This minibinder was designed against the small ribosomal subunit protein mS25 from Protostomia, a component of the mitochondrial ribosome. All the structures and binding outcomes described here were computed; none was measured in a laboratory.

Target sequence: MPFMKGAAPIRRTIQYLEAGKIVLKDRIKIFSVHYNTLGENHRGTREFVFWHIPQIQFKNPDVQVLTLKNMTPTPFIRCFMSDGKDMLIDVDNRDKDRIHDHILQVLGKPKETLDMEAMAREKKDNPANFGYMCDKHCMCEILGQVPCPAVVPLPKSWRGKFKNEEL

Starting binder sequence: SYYMDEYAMMQLFNYLLERGASVDAAQQITEYMYYNYEYYDVDEMIQAMRRRLSEESVRFLRSLSPEELREIVQEFMDFMQ

Here is the predicted structure of the unmutated complex.
Amino acid sequence: MPFMKGAAPIRRTIQYLEAGKIVLKDRIKIFSVHYNTLGENHRGTREFVFWHIPQIQFKNPDVQVLTLKNMTPTPFIRCFMSDGKDMLIDVDNRDKDRIHDHILQVLGKPKETLDMEAMAREKKDNPANFGYMCDKHCMCEILGQVPCPAVVPLPKSWRGKFKNEEL
Amino acid sequence: SYYMDEYAMMQLFNYLLERGASVDAAQQITEYMYYNYEYYDVDEMIQAMRRRLSEESVRFLRSLSPEELREIVQEFMDFMQ
Repeated sequence: MPFMKGAAPIRRTIQYLEAGKIVLKDRIKIFSVHYNTLGENHRGTREFVFWHIPQIQFKNPDVQVLTLKNMTPTPFIRCFMSDGKDMLIDVDNRDKDRIHDHILQVLGKPKETLDMEAMAREKKDNPANFGYMCDKHCMCEILGQVPCPAVVPLPKSWRGKFKNEEL
Repeated sequence: SYYMDEYAMMQLFNYLLERGASVDAAQQITEYMYYNYEYYDVDEMIQAMRRRLSEESVRFLRSLSPEELREIVQEFMDFMQ
């Protein structure tokens, strides 16, 4: 019944992360988002970061995804290619949906490419397997988890095991 | 702080998904409540969402009993206070 008292760590569900649509082209190695925590012209970028950066990191494990805060007067996205070239995308005053769609259109793989890649590869994903006989040591090694549950613990009353108690 | 705001948004979003909302509907409802909780009481929030949100989101809201919907909105707004 009470859902705000869950004891589980703050995290993005696999359902949400898998729903991400942006699969970046192979040539993109670094994807950085520059924005300020204040300012109306950064609001769309803050929302884009909150909702979609976790999905992008999840879908693109080989891409270094960075967020850089409070260093510039206007927000922008900068990408570095495998050939050493970069691309800068101005996102000043754009809402999150326009940013998302633009990134998908310009930097994303088209659906045809994704379908071909899916057909060429068998799915061997085991996303729930951490620490035990795998390369990942903890939940926070699933890309897109912010904040890390191990570093910023929730109050006991918000954790799933304890939600049946008046903590 | 930013931690508390992100916590509230993720908890509501995850709960709406558990109740059967689509990802798009859960996201839209969560954002609307987060940015508007200061301006409405519970009944005003529900009516505003039914007028303003997408057909998909409104369909989900209507799939909940009135008591259940009020409880969800009340719990979120109480947490944000």

The site on the target combined a flexible-looking loop near the start of the chain (Pro2 to Arg12) with helical surfaces carrying Gln15, Tyr16 and Ala19, then Arg43, Glu47, Phe50 and Trp51, with Lys96 close by. It therefore offered greasy and aromatic surface, exposed backbone and a few charges. The binder met it with its first, second and fifth helices. Each variant below was built on the parent, meaning the best design so far, and replaced it only if predicted to bind better.

The complex formed by the target and the binder bearing Glu31 to Asp and Phe79 to Trp was predicted to be looser than with the parent, which was kept. In the parent, binder Glu31, on the second helix, formed a salt bridge with target Lys96 and a hydrogen bond to Trp51, though it also sat near the like-charged Glu47. Phe79, on the fifth helix, rested against target Met4. The variant's modelled pose was too uncertain to show new contacts. Asp keeps the charge but is shorter, which may have weakened the reach to Lys96.

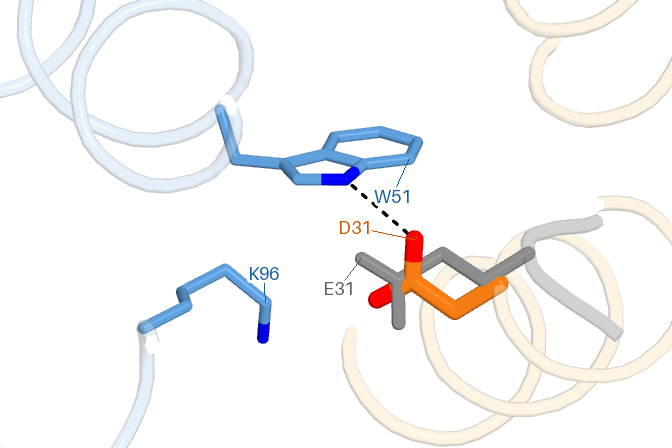
Glu31 to Asp near target Trp51 and Lys96, with the old side chain gray, the new one orange and the target's residues blue. Each close-up shows one of several predicted models, with close polar atoms joined by dashes; the text goes by what most predictions agree on, which may be fewer bonds.

The variant with Tyr3 to His and Met10 to Gln showed much reduced predicted binding to the target, and the parent stayed. Tyr3, in the binder's leading loop, had no steady contact to lose. Met10, on the first helix, had lain against target Ile10, Arg12 and Phe50. No reliable pose emerged for the variant, but a polar Gln is probably a poorer partner for Phe50 than a greasy Met.

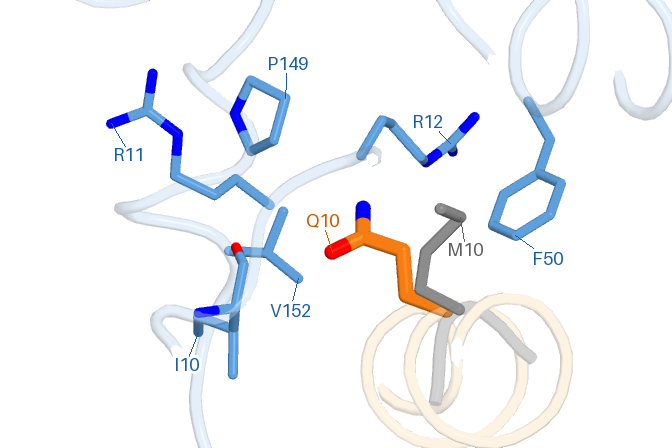
Met10 to Gln near target Ile10, Arg11, Arg12, Phe50, Pro149 and Val152.

Probably, Tyr3 to Phe with Tyr35 to Gly left the binder binding the target less tightly, according to the prediction, so neither was carried forward. Tyr35, on the second helix, had touched target Arg43 and Glu47 and hydrogen-bonded to Glu47. Glycine has no side chain with which to do either, a likely contributor to the loss, although the variant's own pose was unclear.

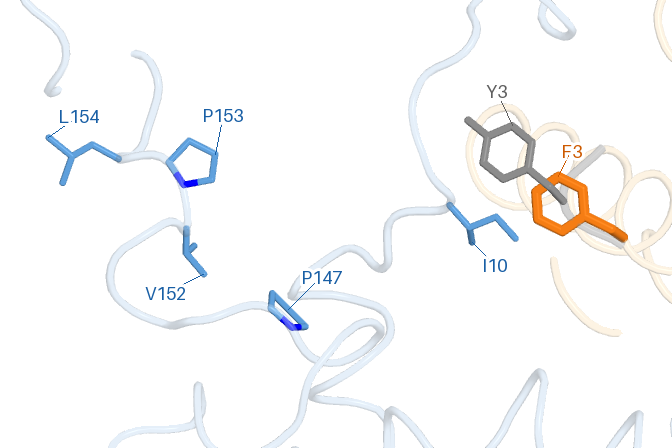
Tyr3 to Phe near target Ile10, Pro147, Val152, Pro153 and Leu154.

The complex formed by the target and the binder bearing Tyr7 to Asp and Gln11 to Arg was predicted to be tighter than with the parent, and this variant became the new parent. Tyr7 had touched target Ile10 and hydrogen-bonded to the backbone of Gly6; Asp7 made only slight contact with Ala8 and Pro9. Gln11 had touched Met4 alone, whereas Arg11 reached Met4 and Pro9 and hydrogen-bonded to the backbone of Met4, Lys5 and Gly6. Arginine's length and polarity plausibly suit this exposed loop backbone, but the pair was tested together. Binder Asn14 lost its hydrogen bond to the backbone of target Arg11.

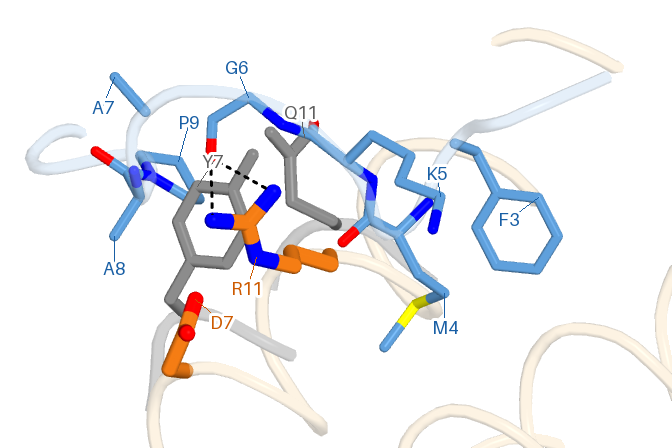
Gln11 to Arg and Tyr7 to Asp near target Phe3, Met4, Lys5, Gly6, Ala7, Ala8 and Pro9.

The variant with Glu18 to Asn and Glu31 to Leu showed much reduced predicted binding to the target, and was set aside. Glu18, late in the first helix, had no steady contact. Glu31 still held its salt bridge to target Lys96 and its hydrogen bond to Trp51. Leucine can form neither, which may explain part of the drop, though the new pose could not be trusted.

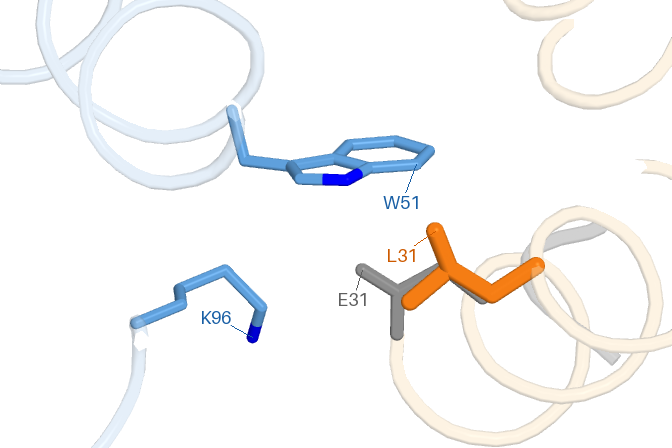
Glu31 to Leu near target Trp51 and Lys96.

Probably, Glu18 to Pro with Glu31 to Leu left the binder binding the target less tightly, again by prediction, and the parent remained. The same charged partner for Lys96 was removed, and again the pose was unresolved. Proline often disturbs helices, yet this pair fell less far than the one with Asn18. The contacts do not explain that difference.

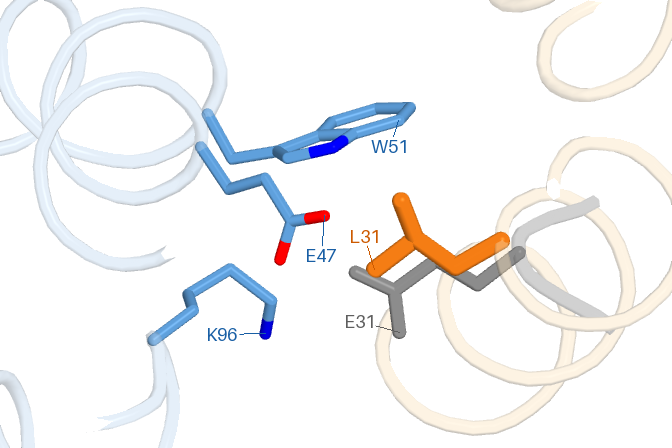
Glu31 to Leu, from the variant with Pro18, near target Glu47, Trp51 and Lys96.

The complex formed by the target and the binder bearing Met10 to Phe and Glu75 to Pro was predicted to be looser than with the parent, which was retained. Phe10 kept contact with target Arg12 and Phe50 but exchanged Pro9 for Arg11. On the fifth helix, Glu75 had touched Pro2, Phe3 and Met4 and hydrogen-bonded to the backbone of Phe3 and Met4; Pro75 touched only Phe3. Losing those hydrogen bonds may have mattered, since proline's side chain cannot form them. Neighbouring Ile72 also lost its contact with Phe3.

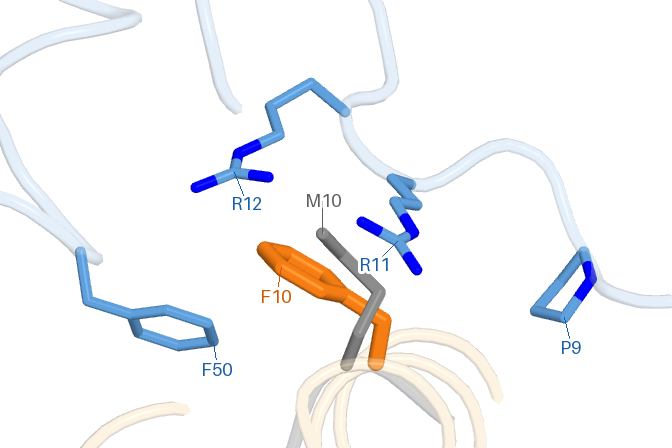
Met10 to Phe near target Pro9, Arg11, Arg12 and Phe50.

The variant with Phe76 to Met and Phe79 to Val showed reduced predicted binding to the target, and the parent was kept. Both phenylalanines, on the fifth helix, had rested against target Met4. Val79 still did, but Met76 only grazed Phe3, and binder Ile72 lost Phe3 as well. Less aromatic surface facing this end of the loop is a reasonable, unproven explanation.

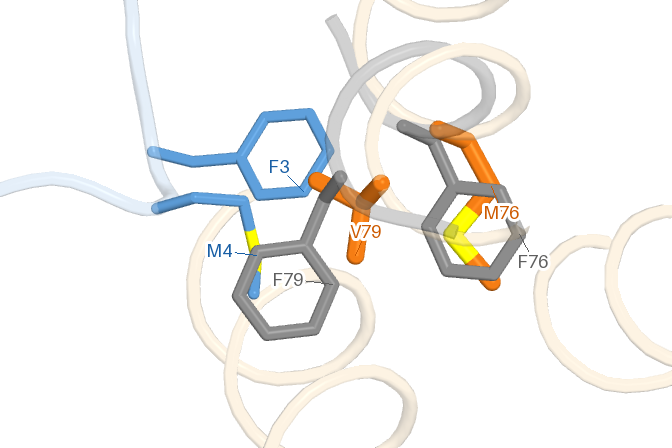
Phe79 to Val and Phe76 to Met near target Phe3 and Met4.

Probably, Glu68 to Asp with Glu75 to Arg left the binder binding the target about as tightly in the prediction, so the parent was not replaced. Glu68 had made only slight contact with target Met1, and Asp68 made none that lasted. Arg75 kept Phe3 but lost the backbone hydrogen bonds and came near Lys5, which carries the same charge. Why these losses cost so little is not clear from the contacts.

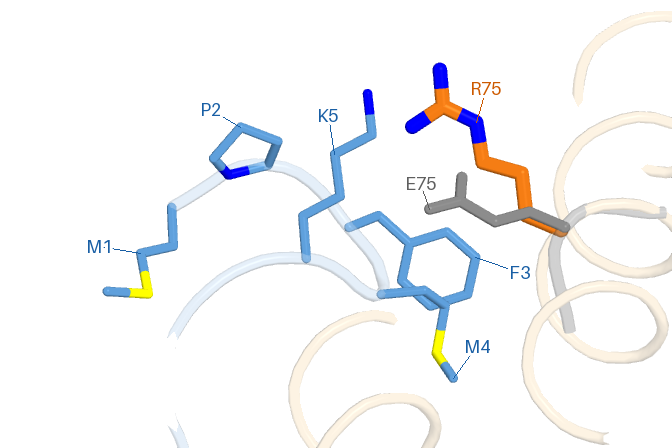
Glu75 to Arg near target Met1, Pro2, Phe3, Met4 and Lys5.

The complex formed by the target and the binder bearing Leu17 to Arg and Arg19 to Met was predicted to be much looser than with the parent, which stayed in place. Both positions lie toward the end of the first helix, where Leu17 had lightly touched target Thr13 and Gln15, and Arg19 had lightly touched Met1. Such small contacts do not account for so large a fall, and the variant's pose was not dependable enough to help.

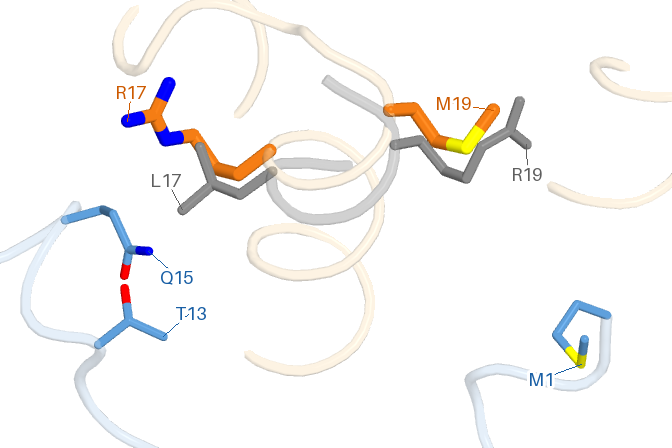
Leu17 to Arg and Arg19 to Met near target Met1, Thr13 and Gln15.

The variant with Glu6 to Ile and Phe13 to Trp showed much reduced predicted binding to the target, and neither replacement was kept. Both residues sit on the first helix: Glu6 had lain against target Phe50, and Phe13 against Tyr16 and Trp51. Tryptophan is larger than phenylalanine and may have fitted badly between those aromatic rings, but without a settled pose this remains a guess.

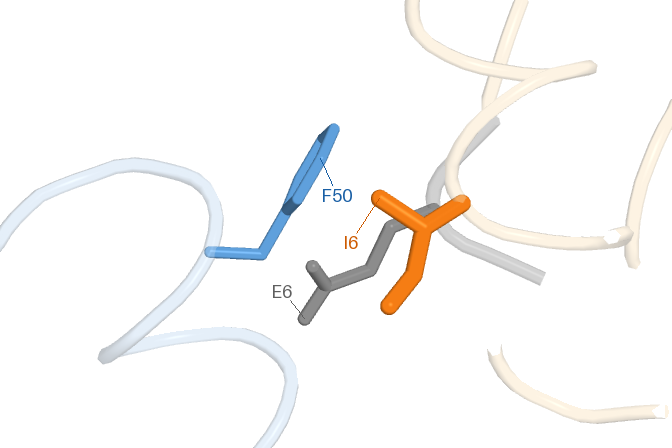
Glu6 to Ile near target Phe50, with the variant laid onto the earlier design's pose.

Probably, Phe13 to Leu with Glu71 to Tyr left the binder binding the target more tightly, by prediction, and both were carried forward. Leu13 touched the same two target residues, Tyr16 and Trp51, as Phe13 had. On the fifth helix, Glu71 had made no steady contact, whereas Tyr71 lay against Phe3 and hydrogen-bonded to its backbone. That new contact may have helped, although Glu75 lost its own hydrogen bond to the Phe3 backbone and Glu31 lost its hydrogen bond to Trp51.

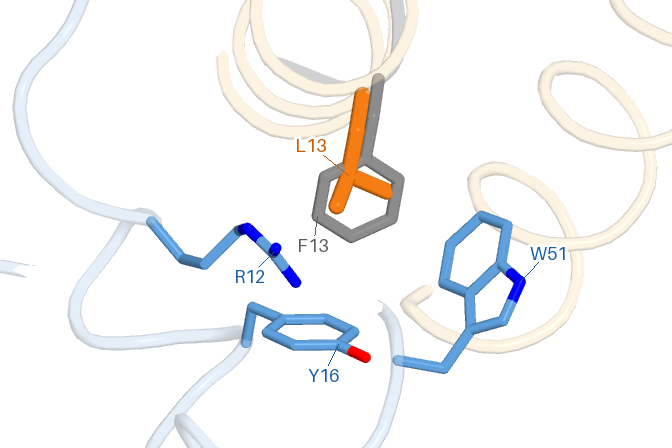
Phe13 to Leu near target Arg12, Tyr16 and Trp51.

The complex formed by the target and the binder bearing Arg11 to Tyr and Glu75 to Tyr was predicted to be much looser than with the parent, which was kept. Arg11 had hydrogen-bonded to the backbone of target Lys5, Gly6 and Ala7; Tyr11 touched only Ile10. Tyr75 barely met Phe3, and Tyr71 and Ile72 lost it. The missing loop hydrogen bonds are a likely contributor.

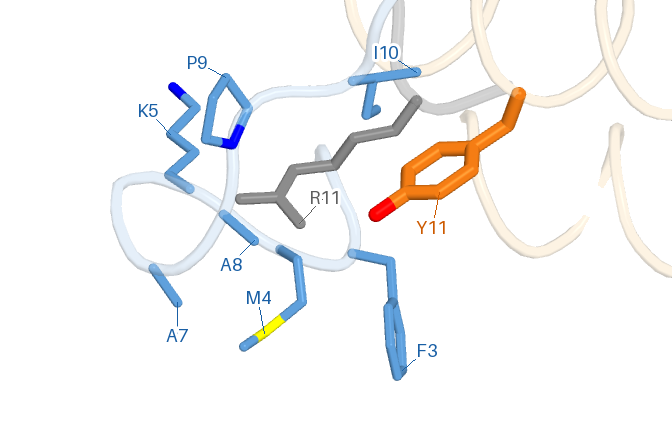
Arg11 to Tyr near target Phe3, Met4, Lys5, Ala7, Ala8, Pro9 and Ile10.

The variant with Thr30 to Val and Phe79 to His showed improved predicted binding to the target, and became the new parent. On the second helix, Val30 lay against target Trp51 just as Thr30 had, and His79 still touched Met4. Valine is greasier than threonine at similar size, which may suit Trp51. Elsewhere, Glu31 was no longer close to Glu47, and Arg11 gained Ala8 and the backbone of Phe3.

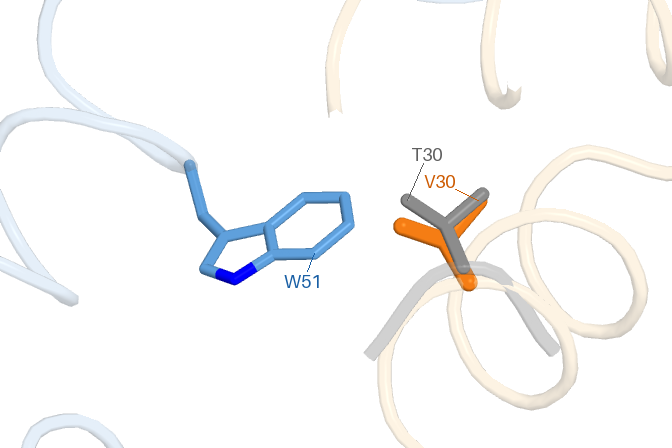
Thr30 to Val near target Trp51.

Probably, Arg11 to Met with Leu13 to Phe left the binder binding the target much less tightly, as modelled, and the parent stood. Met11 kept target Met4 and Ala8 but lost Pro9 and every backbone hydrogen bond Arg11 had made, to Phe3, Lys5 and Gly6. Methionine's side chain is not suited to replacing them. Phe13 touched Tyr16 and Trp51, just as Leu13 had.

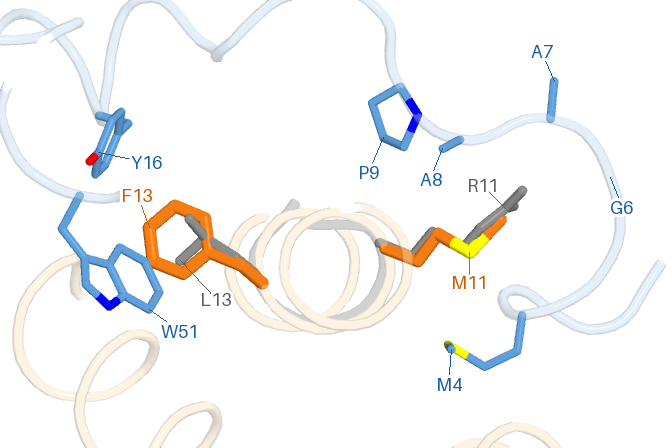
Arg11 to Met and Leu13 to Phe near target Met4, Gly6, Ala7, Ala8, Pro9, Tyr16 and Trp51.

The complex formed by the target and the binder bearing Arg11 to Gln and Leu13 to Phe was predicted to be much looser than with the parent, which was retained. Gln11 touched Met4 and kept one backbone hydrogen bond, to Lys5. Being shorter and uncharged, it probably could not cover as much of the loop as Arg11. Phe13 again met Tyr16 and Trp51.

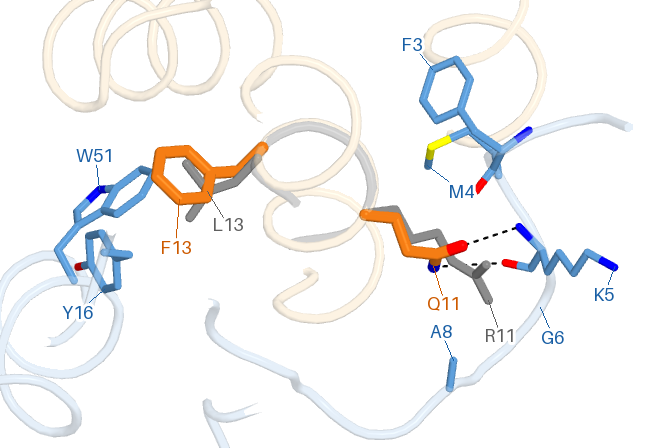
Arg11 to Gln and Leu13 to Phe near target Phe3, Met4, Lys5, Gly6, Ala8, Tyr16 and Trp51.

The variant with Leu12 to Ser and His79 to Arg showed much reduced predicted binding to the target, and was not adopted. Leu12, on the first helix, had rested against target Phe3, and His79 against Met4; both contacts vanished. Serine is small and polar, so it is a weak substitute beside Phe3. The binder's own Met4 also lost target Arg46, Glu47 and Phe50, while Glu31 again sat close to Glu47.

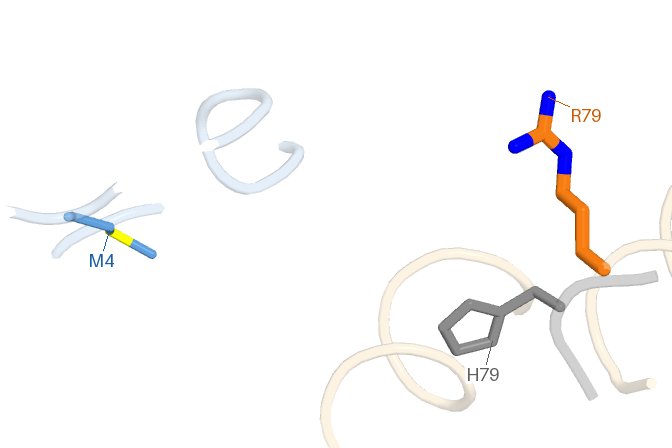
His79 to Arg near target Met4.

The best design overall was therefore the parent of that last variant, carrying Asp7, Arg11, Leu13, Val30, Tyr71 and His79. It was predicted to bind far better than the starting design.

Final binder sequence: SYYMDEDAMMRLLNYLLERGASVDAAQQIVEYMYYNYEYYDVDEMIQAMRRRLSEESVRFLRSLSPEELRYIVQEFMDHMQ

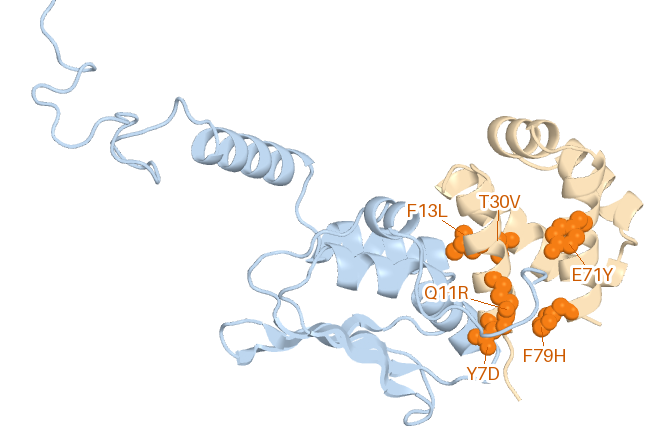
The whole final complex, with the target pale blue, the binder pale orange and the side chains that differ from the start shown as orange spheres.

What this target seems to want, as far as the predictions go, is a binder that grips its leading loop and covers the aromatic patch beside it. For the loop, they favor arginine at position 11, which hydrogen-bonds to the backbone; Tyr, Met and Gln there all coincided with large losses, each alongside a second replacement. Greasy Leu12 and Ile72, together with Tyr71, suit Phe3. At position 79, His was in the best design, while Trp, Val and Arg appeared in weaker variants, always in company. Position 75 tolerated Arg in one pair, but Pro and Tyr came with losses.

For Tyr16, Phe50 and Trp51, the predictions favor Met10 over Gln or Phe, Leu13 over Phe or Trp, and Val30 over Thr, again with the caveat of paired changes. Glu31 is best left alone as the partner of Lys96, since both Asp and Leu accompanied losses, and Tyr35 is worth keeping for Glu47. What to avoid, on this evidence, is trading greasy contacts for small or polar side chains, giving up the hydrogen bonds to the loop backbone, or removing the negative charge that faces Lys96.